# Designing a minibinder for a Streptomyces KOW domain-containing protein

Target, a KOW domain-containing protein from Streptomyces: MVGLITAGAVDAHLPLLTRTIQQRHRQVREKDAQRAMAAVPLGARVRINRTAVPQYLRGTTGTVTGFTGRKVEILLDRSHGRCGSCLVRVGPLSVDVLDPG

Starting binder: SLEELLKEFIKQAKSEAKGVSEKTVKKAKKIIIDLPSEEDLEEALSSLEENQTAFYNMAYNVAEYLADDEDYDNTYYIATIALGEKLIEKLNQ

In silico complex, binder last:
């Protein structure tokens, strides 16, 4: 089935296949986000990874201070960051828990 | 072709997107136009020939960023439309 799509032919099944693929990616993403949220403890040291939408947050570190809706609240370290001691909210898949040591 | 695949993704997202404010549509388009690096766009485009994961994840990341204001699902579909259009423009450069 995948070969028909990659061969560049317009297949009568293309609309159904693309809908099915999109629905599967959505379901996997939602489960992954839920699991990631549960795995981030309050007070954890974290790094905002390259998937974060605001690019200026990528690579910054901070401490988890709470959870709101679909997001993790993080108090960024103050030194050398864009906003210093900013409180920001990012999705859980954009947060990597740092090794506690 | 990749353009035909992108047009199908856009068509399906348009059929699913409902009830999203013009404010959120403008925000999603601005994010897609202004924030992804060329490297991010290349990853999204190349993924379309394989598993489409980078394409979908970029749209999801936009929806997560905006979700406090709007329905996450519908915002995802708007982000998919904007990303698809951006990638078609890139293909035609």

All structures and binding effects here are computed predictions, so experiments might show something different.

## Mutant 1

Problem: The parent sequence, meaning the best design so far, is at first the starting binder. Its Gln12 hydrogen-bonds to the backbone of target Pro15 and rests against Thr18, while its Thr80 grazes target Gln22. Are Gln12His and Thr80Arg bad news for binding?

Solution: No, the prediction is neither good nor bad, and the parent stays. His12 lies against target Arg19 and Gln22, perhaps offsetting the lost bond, while Arg80 makes only glancing contact.

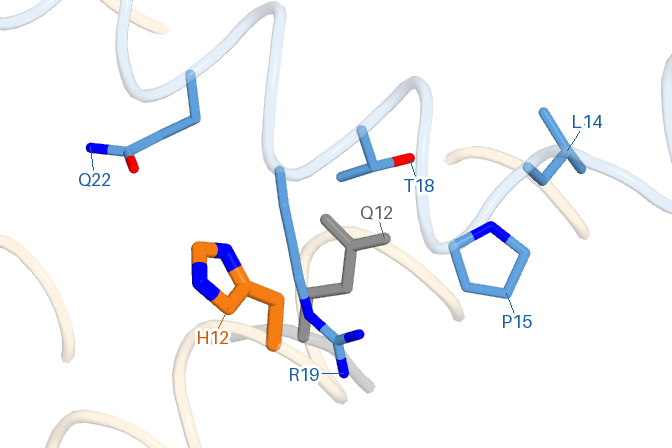
Gln12His near target Pro15, Thr18, Arg19 and Gln22, with the old side chain gray, the new one orange and target residues blue. In every panel, a dashed line is a polar contact in that particular model; the text counts only contacts that most of the models share.

## Mutant 2

Problem: Binder Glu64 forms a salt bridge with target Arg29, Leu5 brushes target Leu14 and Thr18, and Pro36 brushes target Gln55. Assume Leu5Met, Pro36His and Glu64Trp are introduced. Is binding predicted to drop?

Solution: Yes, sharply, so the changes are discarded. The binder cannot be placed reliably on the target. Replacing a charge partner with a bulky ring is a plausible cause, but that change is not isolated.

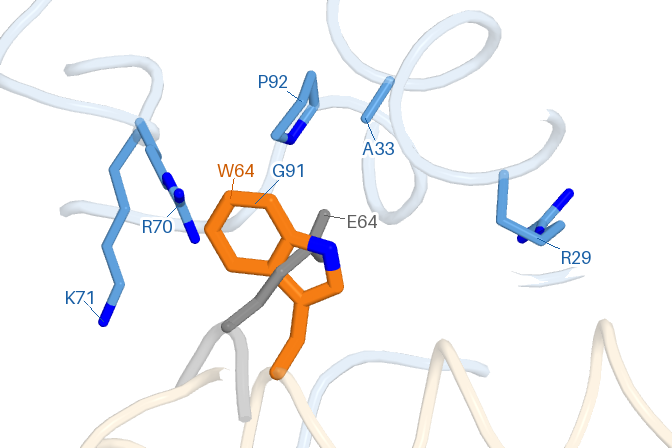
Glu64Trp with target Arg29, Lys71 and Gly91.

## Mutant 3

Problem: Thr53, in binder helix 4, lightly touches target His25. Does Thr53Ser help or hurt?

Solution: Neither, by prediction, and the parent stays. Serine keeps the light touch, suggesting that the methyl group adds little here.

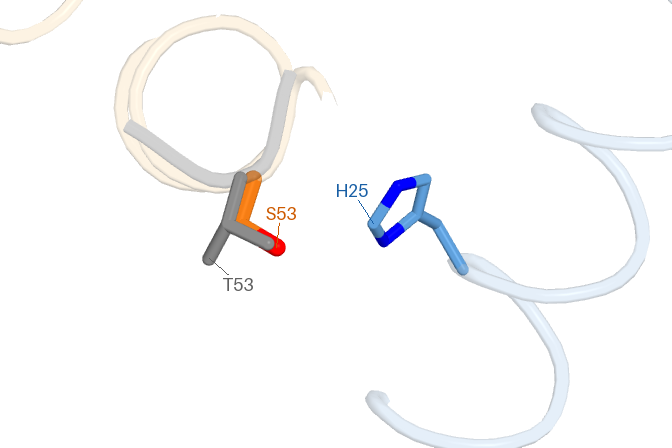
Thr53Ser beside target His25.

## Mutant 4

Problem: Binder Gln12 contacts target Pro15 and Thr18, Glu64 pairs with target Arg29, and Tyr72 leans on target Arg70. Do Gln12Asp, Glu64Met and Tyr72Asp together enhance affinity over the parent sequence?

Solution: No, predicted affinity is diminished, and the parent stays. Asp12 gains a salt bridge to target Arg19, but Met64 cannot form one with Arg29, and Asp72 hardly reaches Arg70. These and other losses may outweigh the gain.

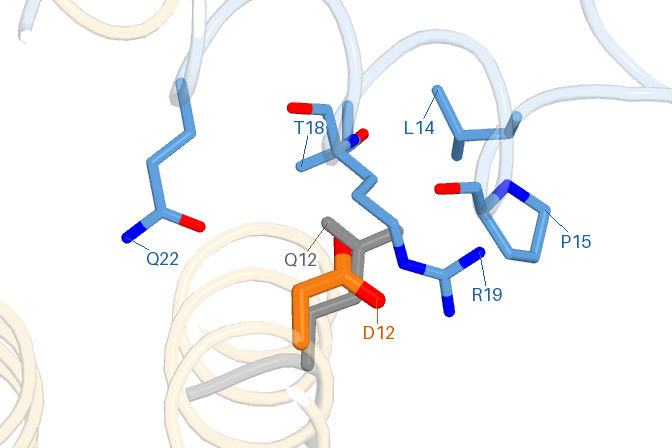
Gln12Asp with target Pro15, Thr18 and Arg19.

## Mutant 5

Problem: Asn61, in binder helix 4, hydrogen-bonds to target Arg29 and the Thr51 backbone. Which binds more strongly, Asn61Lys or the parent sequence?

Solution: Neither; they are predicted to be equivalent, and the parent stays. Lys61 bonds to target Thr51 and lies along Val53 and Leu93. That nonpolar contact may compensate for the lost Arg29 bond.

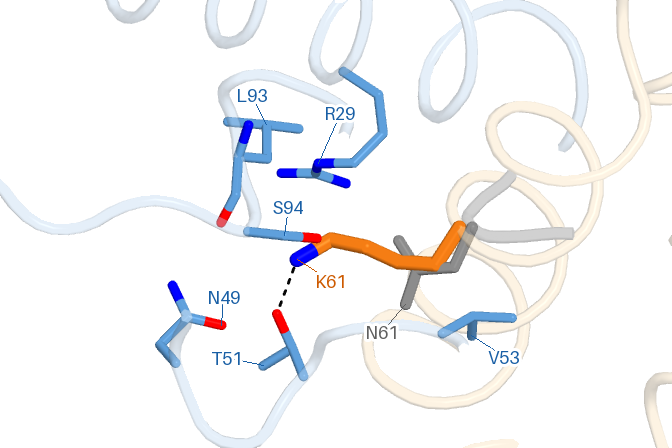
Asn61Lys among target Arg29, Thr51, Val53 and Leu93.

## Mutant 6

Problem: Binder Ser1 skims target Gly8, and Ile31 in helix 2 skims target Val53. Are Ser1Tyr and Ile31Leu bad news for binding?

Solution: Yes, predicted binding weakens, and both are dropped. Neither new residue holds a target contact, and binder Tyr65 loses its contact with target Val53. The effect may be indirect, since the changed residues' own contacts explain little.

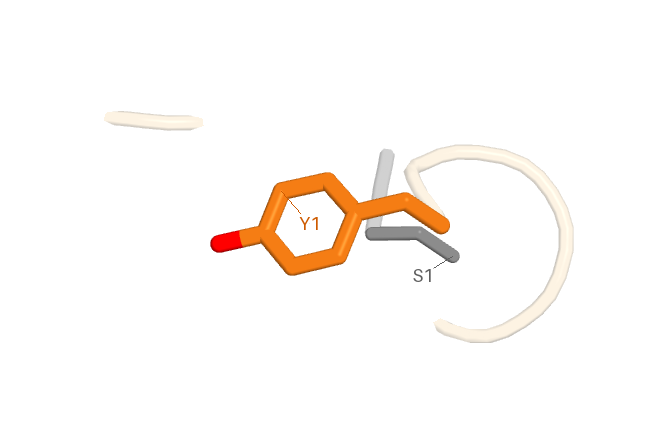
Ser1Tyr, with no target residue near enough to draw.

## Mutant 7

Problem: Asp40, in binder helix 3, forms salt bridges with target Arg50 and Arg58, while Asn61 bonds to target Arg29 and Thr51. Assume Asp40Gln and Asn61Trp are introduced. Is binding predicted to drop?

Solution: Yes, and the parent stays. Neutral Gln40 gives up the salt bridges, and Trp61 rests on target Thr51 without the old hydrogen bonds. Either loss could be responsible.

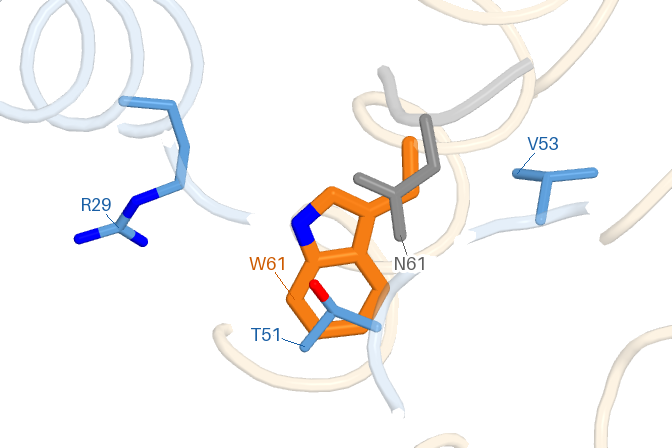
Asn61Trp with target Arg29, Thr51 and Val53.

## Mutant 8

Problem: Asp68, in a binder loop, forms a salt bridge with target Lys71. Does Asp68Glu help or hurt?

Solution: Neither, as modelled, so Asp68 remains. Glu68 keeps the charge but finds no lasting partner, which suggests that this salt bridge is dispensable.

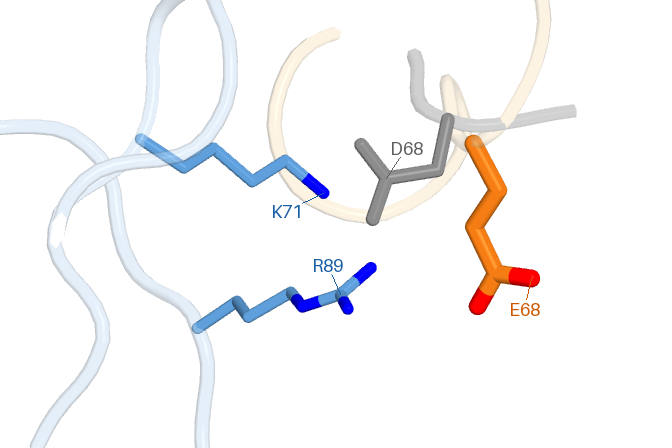
Asp68Glu near target Lys71 and Arg89.

## Mutant 9

Problem: Tyr60, in binder helix 4, lies against His25, Arg26 and Arg29 of a target helix and hydrogen-bonds to the Arg26 backbone. Does Tyr60Met enhance affinity over the parent sequence?

Solution: Yes, predicted affinity is enhanced, and this mutant becomes the parent. Met60 still contacts Arg26 and Arg29, and its flexible chain may fit between them more easily than a ring. Elsewhere, binder Glu39 replaces Asp40 as a partner of target Arg50.

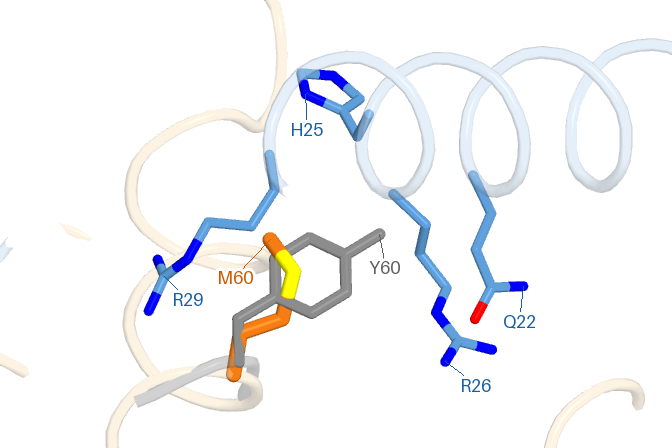
Tyr60Met with target His25, Arg26 and Arg29.

## Mutant 10

Problem: Binder loop residue Pro36 now has no stable target contact. Tyr76, in helix 5, hydrogen-bonds to target Gln22 and lies against it and Arg26. Which binds more strongly, Pro36Leu with Tyr76Phe or the parent sequence?

Solution: Neither is predicted to be stronger, and the parent stays. Phe76 keeps the ring contacts without the hydrogen bond. Binder Leu35 gains contacts with target Pro54 and Gln55, while binder Asn57 loses its bond to target Arg29, so gains and losses may cancel.

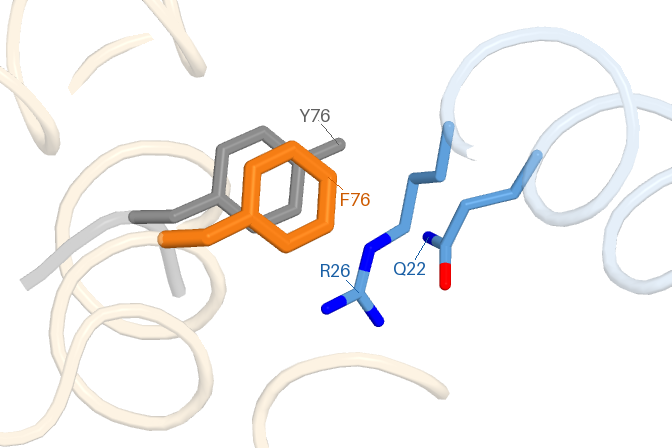
Tyr76Phe beside target Gln22 and Arg26.

## Mutant 11

Problem: Binder Asn57 and Asn61 both hydrogen-bond to target Arg29, and Asn61 also bonds to target Thr51. Are Asn57Tyr and Asn61Gln bad news for binding?

Solution: Yes, predicted binding is far weaker, and both are dropped. Tyr57 rests on Arg29 and Gln61 on Thr51, but neither keeps its hydrogen bonding. Removing both bonds to Arg29 may be costly, as may the accompanying loss of salt bridges to target Arg50.

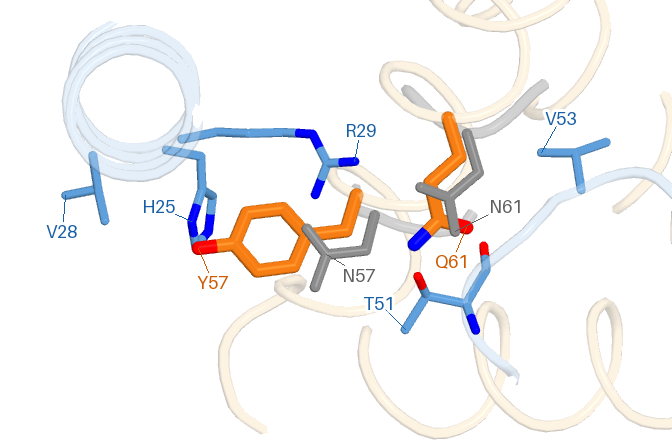
Asn57Tyr and Asn61Gln with target His25, Arg29 and Thr51.

## Mutant 12

Problem: Binder Asp40 pairs with target Arg58, Asn61 bonds to target Arg29 and Thr51, and Asp69 contacts target Gly69 and the Arg70 backbone. Assume Asp40Tyr, Asn61Gln and Asp69Glu are introduced. Is binding predicted to drop?

Solution: Yes, steeply, and the parent stays. No trustworthy bound arrangement emerges, so the new contacts are unknown and no single change can be blamed.

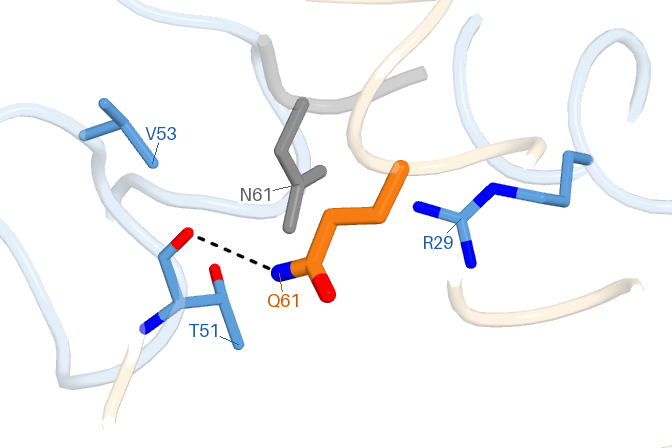
Asn61Gln with target Arg29, Thr51 and Val53.

## Mutant 13

Problem: Asn51, in the binder loop before helix 4, makes a backbone hydrogen bond to target His25. Does Asn51Leu help or hurt?

Solution: It is predicted to hurt greatly and is discarded. The binder's placement becomes uncertain. Leucine could supply the same backbone bond, so asparagine may instead matter for shaping the loop.

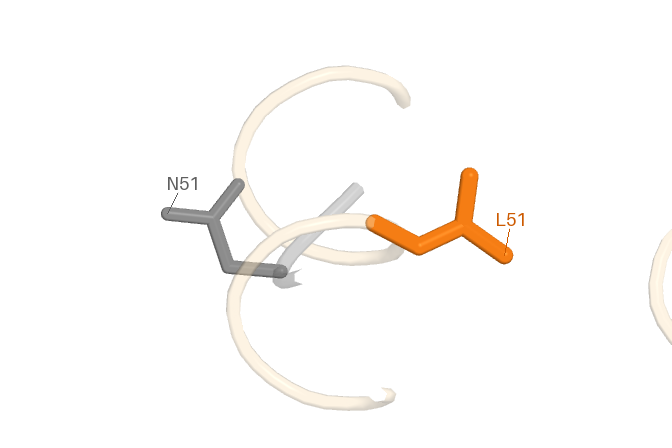
Asn51Leu, with no target residue close enough to be shown.

## Mutant 14

Problem: Binder Asp40 and Asp73 form salt bridges with target Arg58 and Arg26, respectively. Do Asp40Asn and Asp73Asn enhance affinity over the parent sequence?

Solution: No, computed affinity is diminished, and the parent stays. Asn40 only grazes Arg58, while Asn73 holds Arg26 by a hydrogen bond. Both changes preserve size, which points to lost charge at one or both sites.

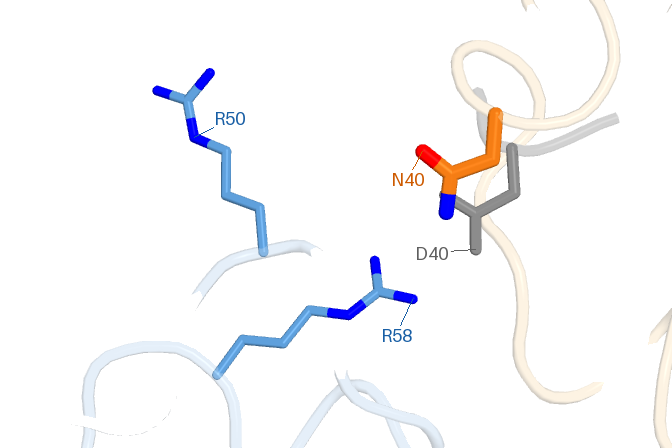
Asp40Asn near target Arg50 and Arg58.

## Mutant 15

Problem: Binder Pro36 lacks a stable target contact, while Asn61 bonds to target Arg29 and Thr51. Which binds more strongly, Pro36Leu with Asn61Ser or the parent sequence?

Solution: The mutant is predicted to be far stronger and becomes the parent. Ser61 keeps the Arg29 bond and settles against target Val53. Leu36 makes only light contact, but binder Leu35 gains target Pro54 and a backbone bond with Gln55. Those Leu35 gains also appear in mutant 10 without benefit, hinting that serine or the combination matters.

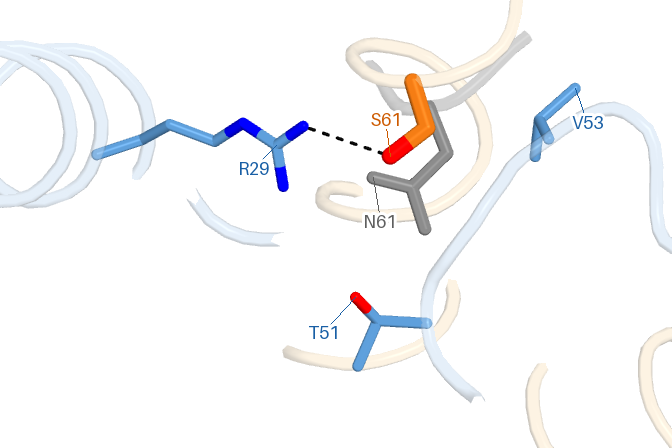
Asn61Ser with target Arg29, Thr51 and Val53.

## Mutant 16

Problem: Binder Glu8 rests on target Pro15 and Thr18, while Leu35 and Tyr65 both cover target Val53 and Pro54. Assume Glu8Thr, Leu35Trp and Tyr65Ala are introduced. Is binding predicted to drop?

Solution: Yes, greatly, and the parent stays. Trp35 adds contact with target Tyr56, but Ala65 largely leaves the Val53 and Pro54 patch, and Thr8 loses Pro15. Reduced nonpolar contact is a likely contributor, though the changes cannot be separated.

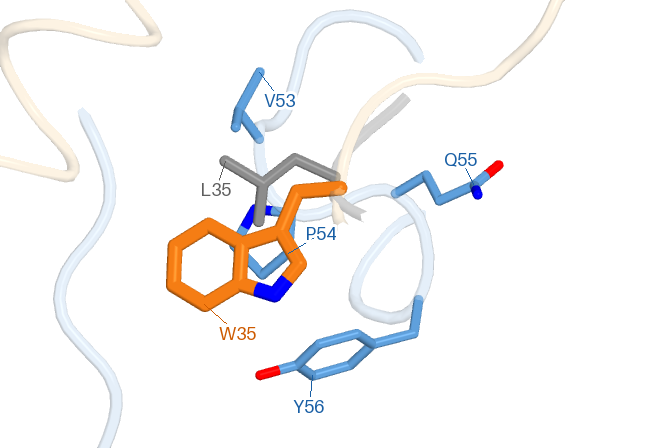
Leu35Trp with target Val53, Pro54, Gln55 and Tyr56.

## Mutant 17

Problem: The binder's own Tyr56, in helix 4, lies against target Gln22 and His25. Does Tyr56Phe help or hurt?

Solution: Neither, by prediction, so tyrosine remains. Phe56 keeps both contacts, suggesting that the ring matters more than its hydroxyl.

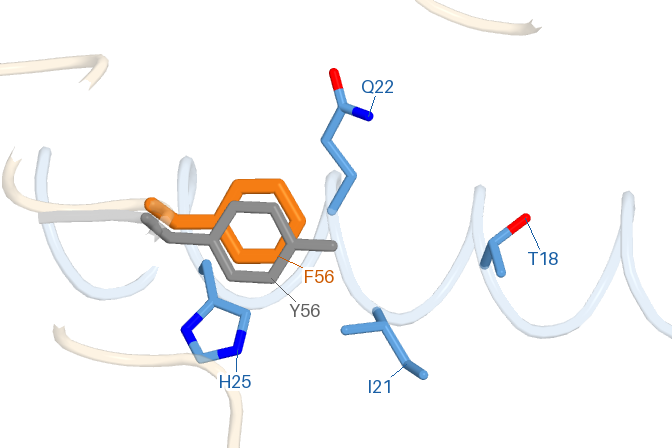
Tyr56Phe with target Ile21, Gln22 and His25.

## Mutant 18

Problem: Binder Thr53 now hydrogen-bonds to target His25, and Tyr76 bonds to target Gln22 and leans on Arg26. Lys86, in binder helix 5, has no lasting target contact. Do Thr53Ser, Tyr76Phe and Lys86Ile enhance affinity over the parent sequence?

Solution: Yes, predicted affinity is enhanced, and all three are carried forward. Ser53 and Phe76 lose their hydrogen bonds, Ile86 stays off the interface, and binder Met60 gains contact with target His25. The contacts do not clearly explain the improvement.

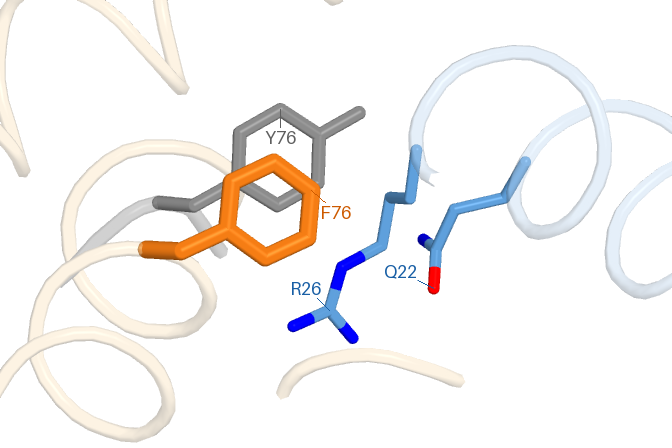
Tyr76Phe with target Gln22 and Arg26.

## Mutant 19

Problem: Asp40, in binder helix 3, forms a salt bridge with target Arg58. Which binds more strongly, Asp40Pro or the parent sequence?

Solution: The parent is predicted to bind far more strongly and is kept. Pro40 merely brushes Arg58, and binder Ser61 loses contact with target Val53. Proline removes the charge and may also distort the helix.

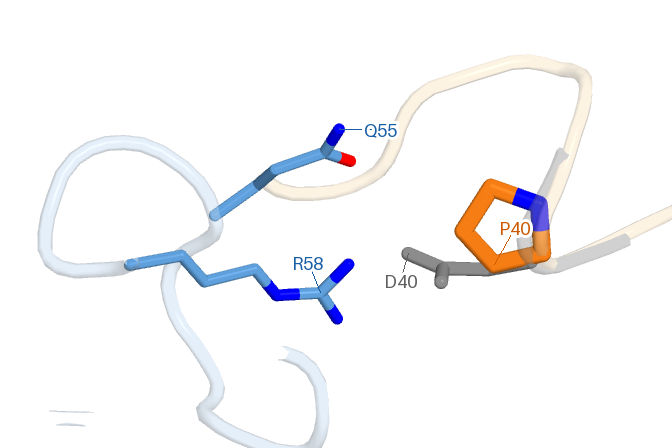
Asp40Pro near target Gln55 and Arg58.

## The final design

The best design is mutant 18, which carries Pro36Leu, Thr53Ser, Tyr60Met, Asn61Ser, Tyr76Phe and Lys86Ile. It is predicted to bind far better than the starting binder, and its interface is modelled with confidence.

Final binder: SLEELLKEFIKQAKSEAKGVSEKTVKKAKKIIIDLLSEEDLEEALSSLEENQSAFYNMAMSVAEYLADDEDYDNTFYIATIALGEILIEKLNQ

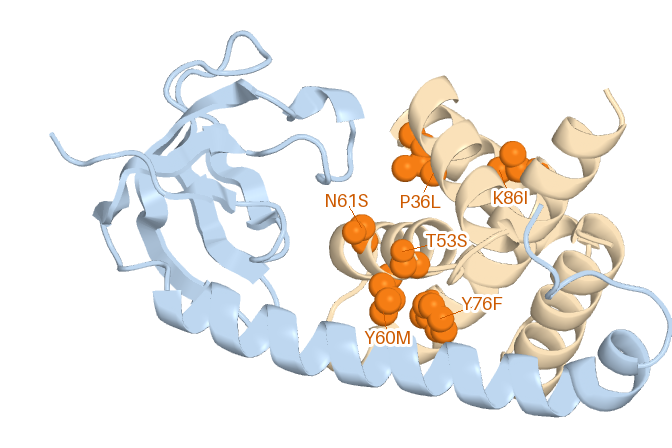
The final complex, with the target pale blue, the binder pale orange and side chains that differ from the start as orange spheres.

## What this target wants from a binder

The predictions favor acidic side chains facing the target's arginines: binder Asp40 with Arg58, Glu64 with Arg29 and Asp73 with Arg26. Every mutant that replaces one of these fares worse, although usually alongside other changes. Salt bridges to target Arg50 and Lys71 appear more expendable.

Along the target helix bearing Gln22, His25, Arg26 and Arg29, the predictions favor methionine over tyrosine at binder position 60. They accept aromatic rings at 56 and 76, with no clear need for a hydroxyl. Small polar residues at 57 and 61 bond to Arg29. Serine at 61, paired with leucine at 36, gives the largest predicted gain, while lysine at 61 is tolerated. Binder Leu35 and Tyr65 supply nonpolar cover for target Val53 and Pro54.

The clearest changes to avoid are Asn51Leu and Asp40Pro, each predicted to be very harmful alone. Combined changes also argue, less directly, against glutamine or tryptophan at 61, tyrosine at 57 and alanine at 65.